Mutating a nanobody against a DUF2267 protein

Target, a DUF2267 domain-containing protein from Pseudonocardiaceae: MDYHQFVDEVAERADVSREQAEALTRATLWTLGERITGGEARHIAGQLPVELQTRLIAAEEEAEGFSLDEFIRRTAERAGVDRGTADIGTAAVFATLRDTISGDDVRHMMSQLPLEFREVAPGPRLSDVRVTGGDLP

Starting nanobody, numbered sequentially rather than by an antibody scheme: QVQLQESGGGLVQPGGSLRLSCAASGSISSFKLLGWYRQPPGKQREWVATIYKSGRILYADSVKGRFAISRDNAKNTVYLQMNDLKPEDTAVYYCNAADPNGDSWGQGTQVTVSS

This is the structural model for those sequences.
Amino acid sequence: MDYHQFVDEVAERADVSREQAEALTRATLWTLGERITGGEARHIAGQLPVELQTRLIAAEEEAEGFSLDEFIRRTAERAGVDRGTADIGTAAVFATLRDTISGDDVRHMMSQLPLEFREVAPGPRLSDVRVTGGDLP
Amino acid sequence: QVQLQESGGGLVQPGGSLRLSCAASGSISSFKLLGWYRQPPGKQREWVATIYKSGRILYADSVKGRFAISRDNAKNTVYLQMNDLKPEDTAVYYCNAADPNGDSWGQGTQVTVSS
Repeated sequence: MDYHQFVDEVAERADVSREQAEALTRATLWTLGERITGGEARHIAGQLPVELQTRLIAAEEEAEGFSLDEFIRRTAERAGVDRGTADIGTAAVFATLRDTISGDDVRHMMSQLPLEFREVAPGPRLSDVRVTGGDLP
Repeated sequence: QVQLQESGGGLVQPGGSLRLSCAASGSISSFKLLGWYRQPPGKQREWVATIYKSGRILYADSVKGRFAISRDNAKNTVYLQMNDLKPEDTAVYYCNAADPNGDSWGQGTQVTVSS
């Protein structure tokens, strides 16, 4: 999945503009890099478009231990969106990330996160019914 | 955001050396990471090296042992020392600075390794 495809998926899943999807994607991935170990973040980054790798490569070795609530608060601030938009955007980015990286790496990443993150990540795509054939921009 | 300008590129023979510089228009001390990327002819941009605010350094496997990244916060400059250059190192080299709000990219400098 290239950068434009990744951003388009986030925009469609979150029902936001492409500009907001870019901001949400950048903010969510940066915040994820703070919440998981640096080794895991770099491992995931290697499966992403290069334009997004910088967001996770920023991760240092030690993970911070903050809650999902704090995750969404940081994401909202960094993306310049309200809390509700950040909630939806975080779920959309996690879903798109799950479609982009290997299943083993999804499981390994999720093992580093509190159980409350599992309720966010597995949600259905907001536009799933419209992508069954020939979905073009 | 900060403006970045690369310099030091050029034509060099295999086995030669070049030192790239990336001058910033403002302070680089606040950025969490500074890095170098390259775009070989006809290929996607690829990561080369990163230096963290903490001073930790990472390299791509293809350049490990040949390239050295460094920073001078007082001069607001990032460097890439490239030794034992190979034809496959031919690319446009880009400097990057990143923080939570986004990335700054330079315009790039051409490195050509050719006999």

All structures and binding effects here are predicted by computation, not measured.

Trial 1. What happens when the starting nanobody, our baseline, mutates arginine 56 to lysine and proline 100 to glycine? Arg56 in CDR2 forms a salt bridge with target Glu61. Pro100 in CDR3 rests against target Trp30 and Arg78, and its backbone hydrogen-bonds to target Arg55.

Result: Predicted affinity decreases. No reliable binding position emerges, so new contacts cannot be read. Flexible glycine may loosen CDR3, but either mutation could be responsible.

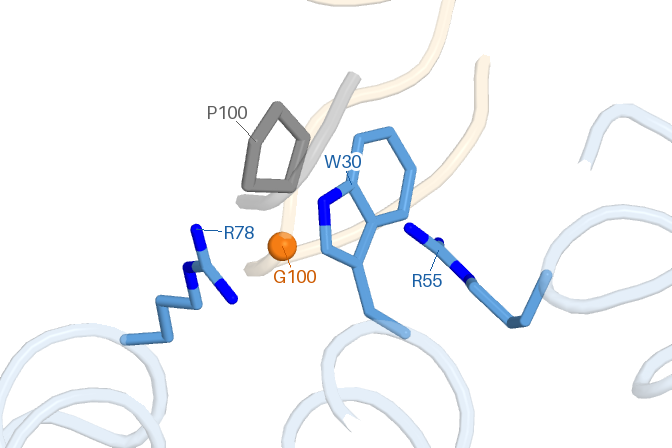
Proline 100 to glycine near target Trp30, Arg55 and Arg78, with the old side chain gray, the new one orange and target residues blue. Throughout, dashed lines are the polar contacts of just the one model drawn; the text goes by what most predictions agree on, which may be fewer bonds.

Trial 2. What about leucine 33 to tyrosine with leucine 58 to isoleucine? The nanobody's Leu33, in CDR1, touches target Ala58, and its Leu58, in CDR2, touches target Arg42.

Result: Predicted affinity is essentially unchanged, and the baseline stays. Tyr33 adds contact with target Trp30, while Ile58 loses steady contact, so gain and loss may cancel.

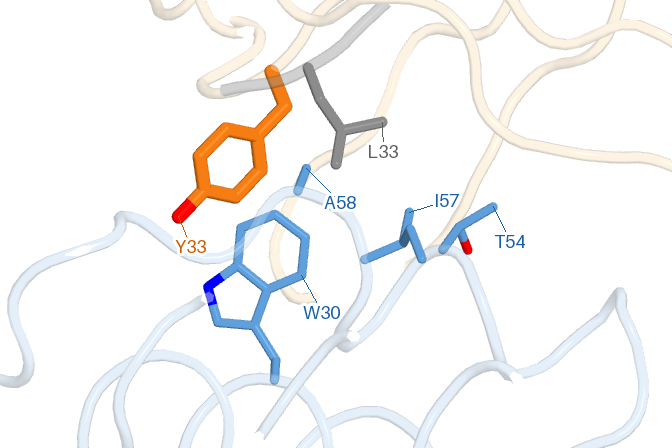
Leucine 33 to tyrosine near target Trp30, Ile57 and Ala58.

Trial 3. How does tyrosine 52 to arginine fare? This CDR2 tyrosine lies along a target loop, hydrogen-bonding to the Ile57 backbone and touching Ala58 and Glu60.

Result: The mutant outperforms in silico and becomes the baseline. Arg52 hydrogen-bonds to the backbone of target Ala58 and Ala59 and forms a salt bridge with Glu60. Nanobody Thr50 and Leu58 gain contact with target Ala58, though Arg56 stops packing against target Glu61. A flexible hydrogen-bond donor probably suits this loop's exposed backbone.

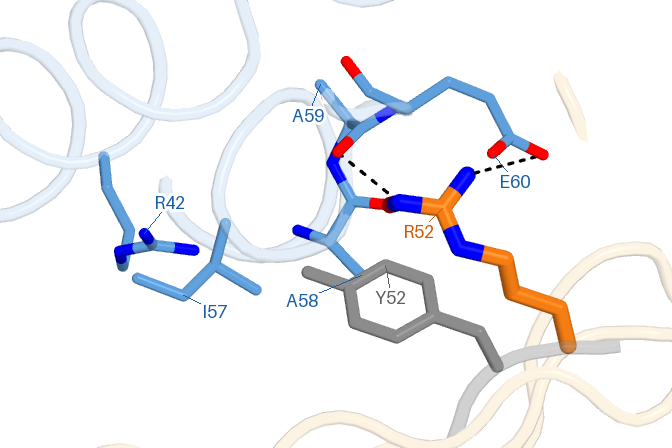
Tyrosine 52 to arginine beside target Ile57, Ala58, Ala59 and Glu60.

Trial 4. What follows from aspartate 99 to threonine with aspartate 103 to glutamate, both in CDR3? Asp99 hydrogen-bonds through its backbone to Arg55 on a target helix. Asp103 forms a salt bridge with that arginine, and packs against and hydrogen-bonds to target Thr54.

Result: The pair underperforms in silico and is dropped. Glu103 makes salt bridges with target Arg26 and Arg55, but Thr99 only grazes the target, and neither it nor Pro100 keeps its backbone bond to Arg55. An extra charge pair apparently cannot compensate.

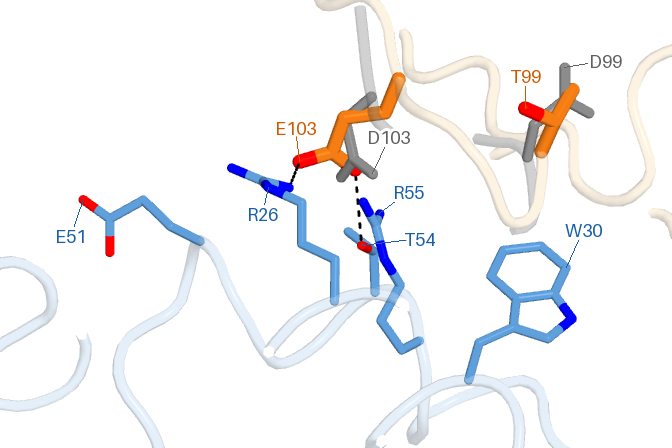
Aspartate 99 to threonine and aspartate 103 to glutamate near target Arg26, Thr54 and Arg55.

Trial 5. What does aspartate 103 to glutamate do alone, at the same contact with target Thr54 and Arg55?

Result: Predicted affinity decreases, so aspartate stays. Glu103 keeps the hydrogen bond and salt bridge but no longer packs against Thr54. Pro100 loses its backbone bond to target Arg55, and Arg52 its bond to target Ala59. With charge unchanged, the extra length probably spoils the fit.

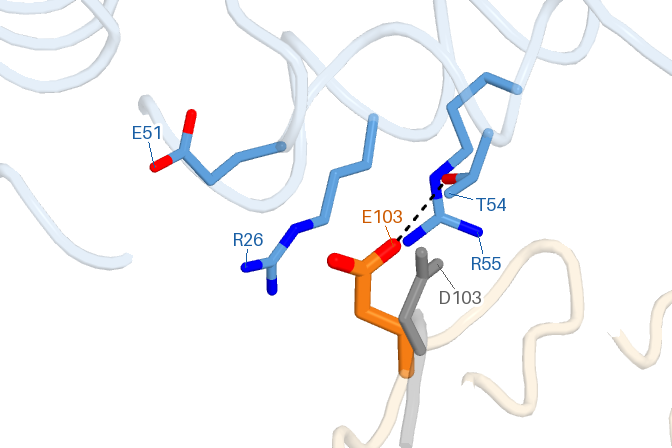
Aspartate 103 to glutamate near target Thr54 and Arg55.

Trial 6. What comes of leucine 33 to alanine with asparagine 101 to tyrosine? Leu33 now touches target Trp30 and Ala58, while Asn101 in CDR3 only brushes target Arg26, Arg55 and Arg78.

Result: Predicted affinity increases greatly, and both mutations enter the baseline. Tyr101 lies against Glu77 and Arg78 on a target helix and hydrogen-bonds to Glu77. Ala33 touches only target Ala58. Arg52 shifts its salt bridge from target Glu60 to Glu61, and a backbone bond from Ala58 to Ile57. A ring covering underused surface is a plausible explanation, though the alanine may contribute too.

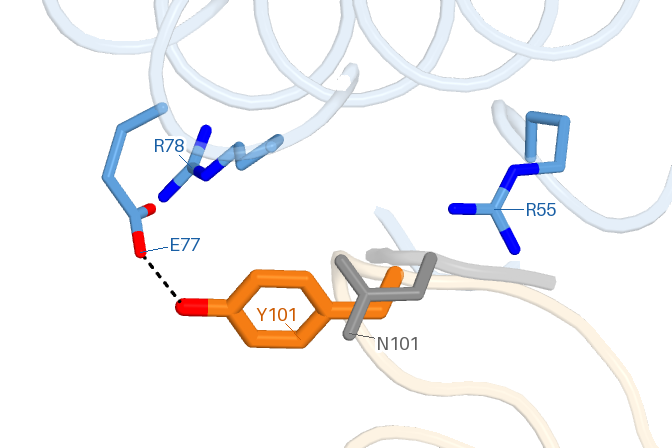
Asparagine 101 to tyrosine near target Arg55, Glu77 and Arg78.

Trial 7. How does aspartate 99 to phenylalanine compare? Asp99 meets target Arg55 through a backbone hydrogen bond.

Result: It underperforms by a wide margin in silico and is discarded. The backbone bond survives and nanobody Asn96 gains contact with target Thr54, but Tyr101 loses target Glu77. Aspartate may help shape CDR3, or its charge may suit the nearby target arginines.

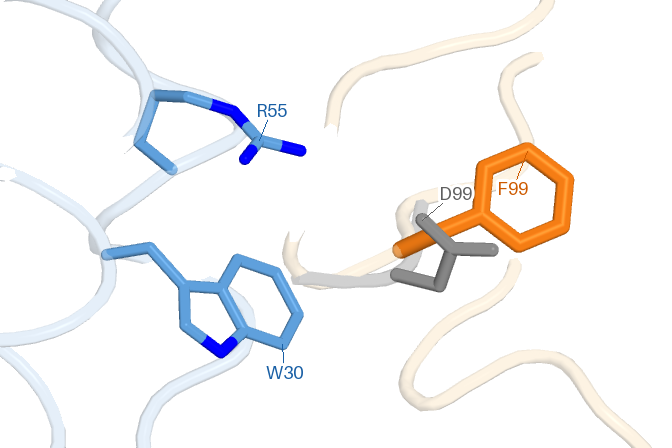
Aspartate 99 to phenylalanine near target Trp30 and Arg55.

Trial 8. What is the effect of lysine 53 to serine with proline 100 to tyrosine? Lys53 in CDR2 hardly reaches target Glu60, while Pro100 sits against target Trp30 and Arg78 and bonds to Arg55.

Result: Predicted affinity decreases sharply, and the baseline stands. Ser53 has no lasting contact, while Tyr100 reproduces proline's. However, Tyr101 loses its hydrogen bond to target Glu77, and Arg52 its salt bridge to target Glu61. Proline's rigidity may help position Tyr101, though the serine's effect is not separated.

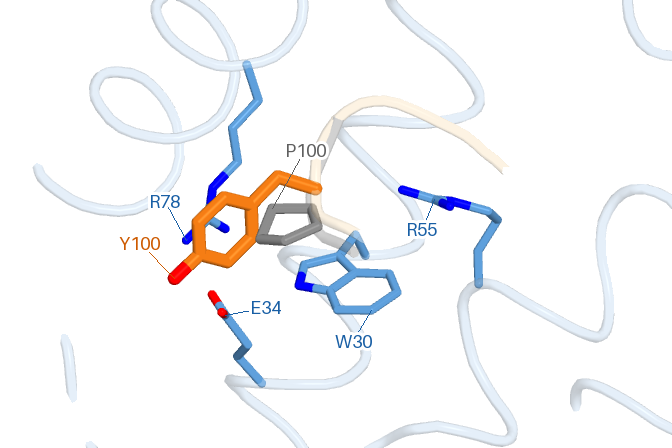
Proline 100 to tyrosine near target Trp30, Arg55 and Arg78.

Trial 9. How do aspartate 99 to threonine and aspartate 103 to glutamate behave on the present baseline? Both aspartates still engage target Arg55, and Asp103 also holds Thr54.

Result: The pair falls far behind in silico and is dropped again. This time Thr99 keeps its backbone bond and Glu103 holds Thr54, but the salt bridge to Arg55 disappears. Each glutamate trial weakens some link to Arg55, suggesting that the shorter acid fits better.

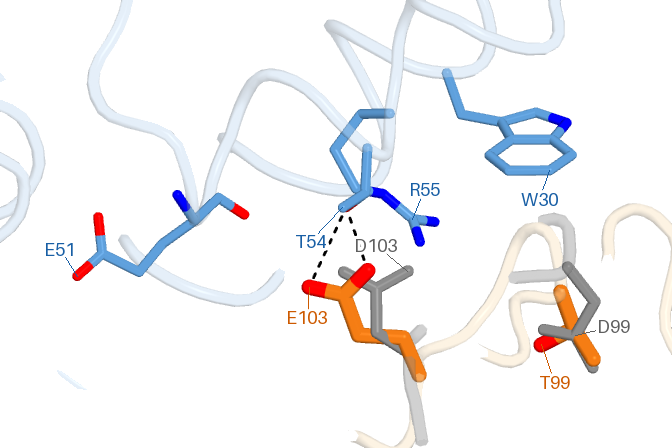
Aspartate 99 to threonine and aspartate 103 to glutamate near target Trp30, Thr54 and Arg55.

Trial 10. What happens with serine 54 to leucine and asparagine 96 to glycine? Ser54 in CDR2 hydrogen-bonds to target Glu60, and Asn96, at the base of CDR3, skims target Thr54.

Result: A large decrease in predicted affinity rules the pair out, and the model finds no convincing placement. Leucine's side chain cannot hydrogen-bond to glutamate, and glycine may slacken CDR3, so either could matter.

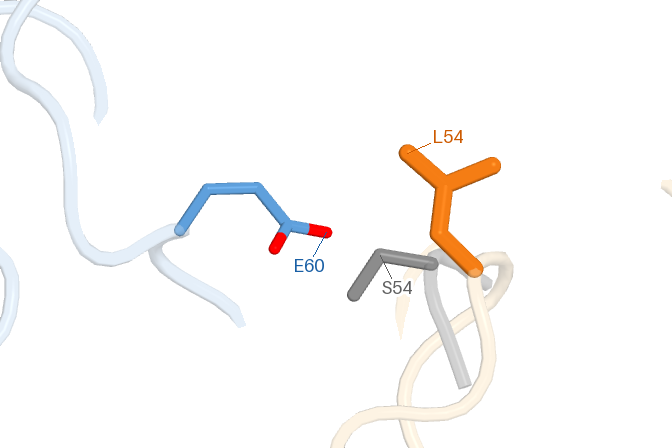
Serine 54 to leucine near target Glu60, with the mutant overlaid on the baseline's pose.

Trial 11. What about arginine 52 to isoleucine with tyrosine 101 to histidine? Arg52 bonds to the backbone of target Ile57 and Ala59 and pairs with Glu61, but lies near the target's like-charged Arg42. Tyr101 engages target Glu77 and Arg78.

Result: The mutant performs about equally in silico, so the baseline is kept. Ile52 packs against target Ala58 and Glu60, His101 keeps only Arg78, and Ser54 gains a backbone bond to target Glu60. Relief from repulsion may offset the lost bonds, and a smaller ring may do much of tyrosine's job.

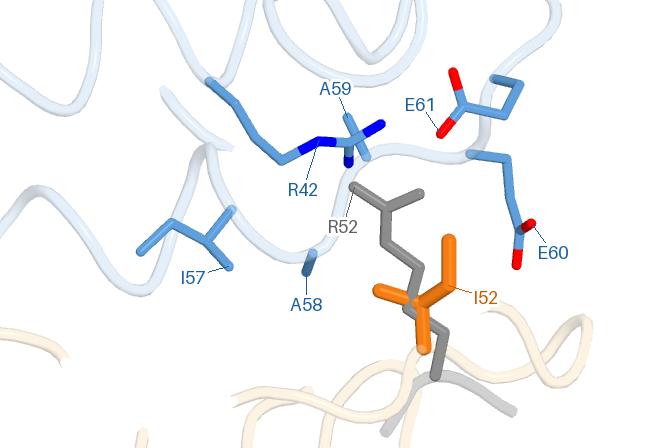
Arginine 52 to isoleucine near target Arg42, Ala58, Glu60 and Glu61.

Trial 12. How do alanine 98 to valine and tyrosine 101 to threonine fare? In CDR3, Ala98 touches target Trp30, while Tyr101 covers target Glu77 and Arg78.

Result: Predicted affinity decreases substantially, and neither is kept. Val98 adds contact with target Thr54, but Thr101 merely grazes Arg55, and Arg52 loses its bond to target Ile57. Threonine is probably too short to replace the ring, though valine may also cost something.

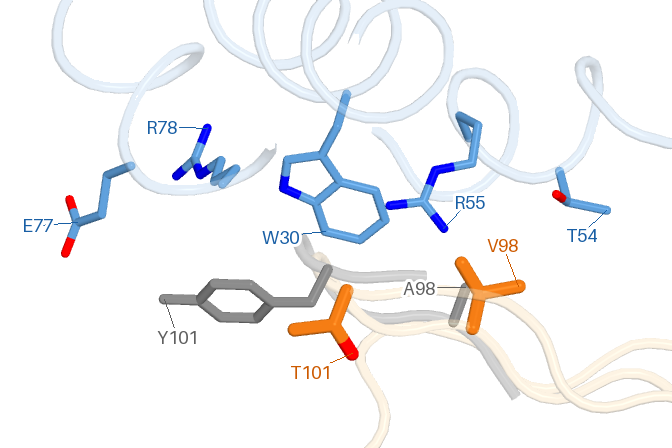
Alanine 98 to valine and tyrosine 101 to threonine near target Trp30, Thr54, Glu77 and Arg78.

Trial 13. What follows from lysine 32 to arginine with proline 100 to leucine? Lys32 in CDR1 and Pro100 both touch target Trp30, and Pro100 also meets Arg55 and Arg78.

Result: The mutant underperforms heavily in silico and is set aside. Arg32 adds contact with target Ala58 and a salt bridge to Glu34. Leu100 keeps the packing but loses the Arg55 bond, while Ala98 leaves Trp30 and Tyr101 leaves Glu77. Again, CDR3 may depend on proline for its shape.

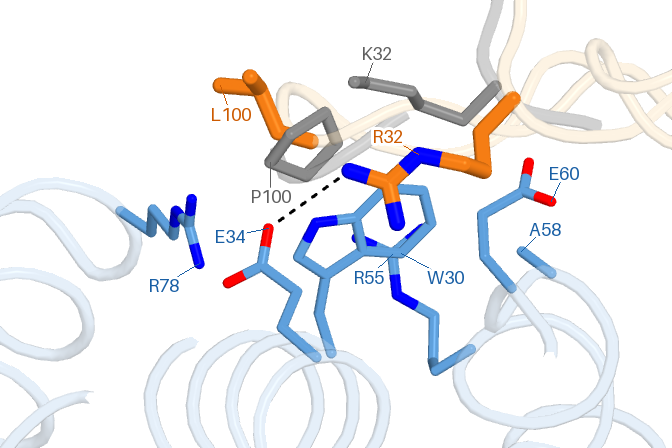
Lysine 32 to arginine and proline 100 to leucine near target Trp30, Glu34, Arg55 and Arg78.

Trial 14. What comes of lysine 32 to aspartate with arginine 52 to asparagine? Lys32 leans on target Trp30, while Arg52 bonds along the target loop and sits close to Arg42.

Result: Predicted affinity increases, making this the new baseline. Asp32 still touches Trp30. Asn52 packs against target Ala58 and hydrogen-bonds to its backbone. Thr50 takes over from Ala33 in contacting Ala58, and Ser54 gains a backbone bond to target Glu60. Neutral asparagine may keep a loop bond while avoiding repulsion from Arg42, but the two mutations cannot be credited separately.

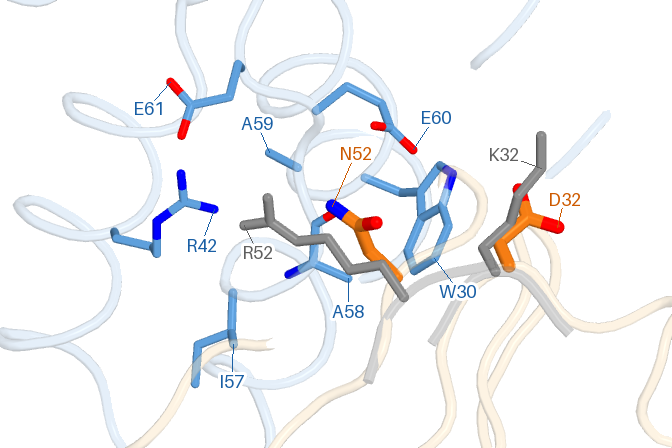
Lysine 32 to aspartate and arginine 52 to asparagine near target Trp30, Arg42 and Ala58.

Trial 15. How do asparagine 52 to lysine and tyrosine 101 to asparagine compare? Asn52 holds target Ala58, and Tyr101 holds target Glu77 and Arg78.

Result: The pair strongly underperforms in silico and is not adopted. Lys52 keeps the Ala58 contacts and forms a salt bridge with target Glu60, but Ser54 loses its bonds to that glutamate. Asn101 scarcely reaches the target. The missing ring is a likely cause, though lysine may also displace the serine.

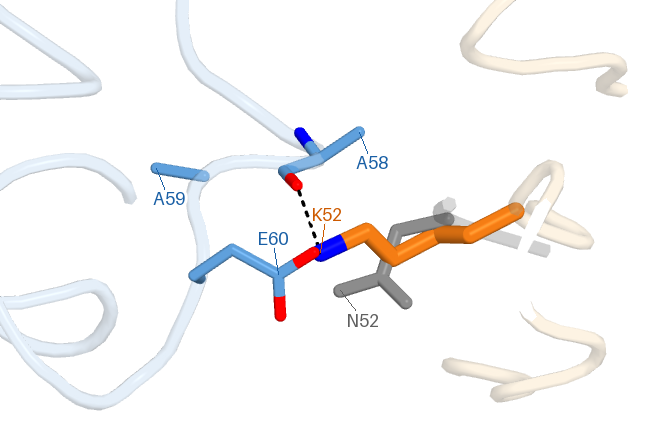
Asparagine 52 to lysine near target Ala58, Ala59 and Glu60.

The best design comes from trial 14, carrying Asp32, Ala33, Asn52 and Tyr101. It far outperforms the starting nanobody in silico, with a confidently modelled interface.

Final sequence: QVQLQESGGGLVQPGGSLRLSCAASGSISSFDALGWYRQPPGKQREWVATINKSGRILYADSVKGRFAISRDNAKNTVYLQMNDLKPEDTAVYYCNAADPYGDSWGQGTQVTVSS

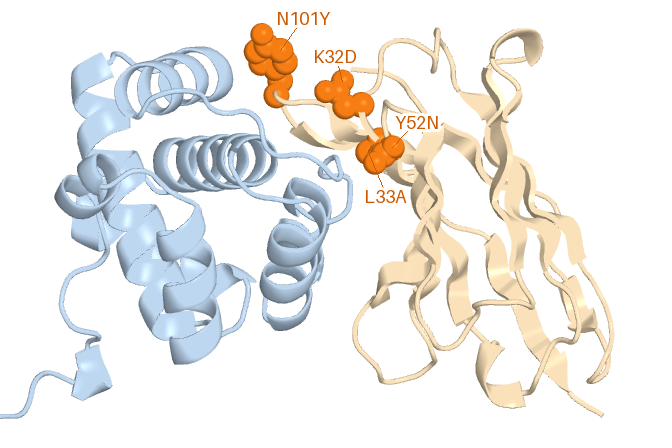
The final complex, with the target pale blue, the nanobody pale orange and side chains that differ from the start as orange spheres.

Against this target, the predictions favor a CDR3 that holds Arg55 through backbone hydrogen bonds and a short acid, Asp103, which also bonds to target Thr54. They favor keeping nanobody Asp99 and the rigid Pro100, with a ring at 101 against target Arg78. Tyrosine there also reaches Glu77.

Along the target loop from Ile57 to Glu61, nanobody position 52 accepts several chemistries. The best design uses neutral asparagine, alongside Ser54 and Arg56 for the target's glutamates. Its Asp32 and Ala98 touch target Trp30. Framework residues Tyr37, Arg45, Trp47 and Trp105 cover target Val50, Thr54 and Ile57, but were never varied.

The predictions argue against lengthening Asp103, replacing Asp99 or Pro100, or putting a short side chain at 101, although the evidence at 100 and 101 comes from paired mutations. They also discourage chasing extra salt bridges at the expense of CDR3's existing contacts.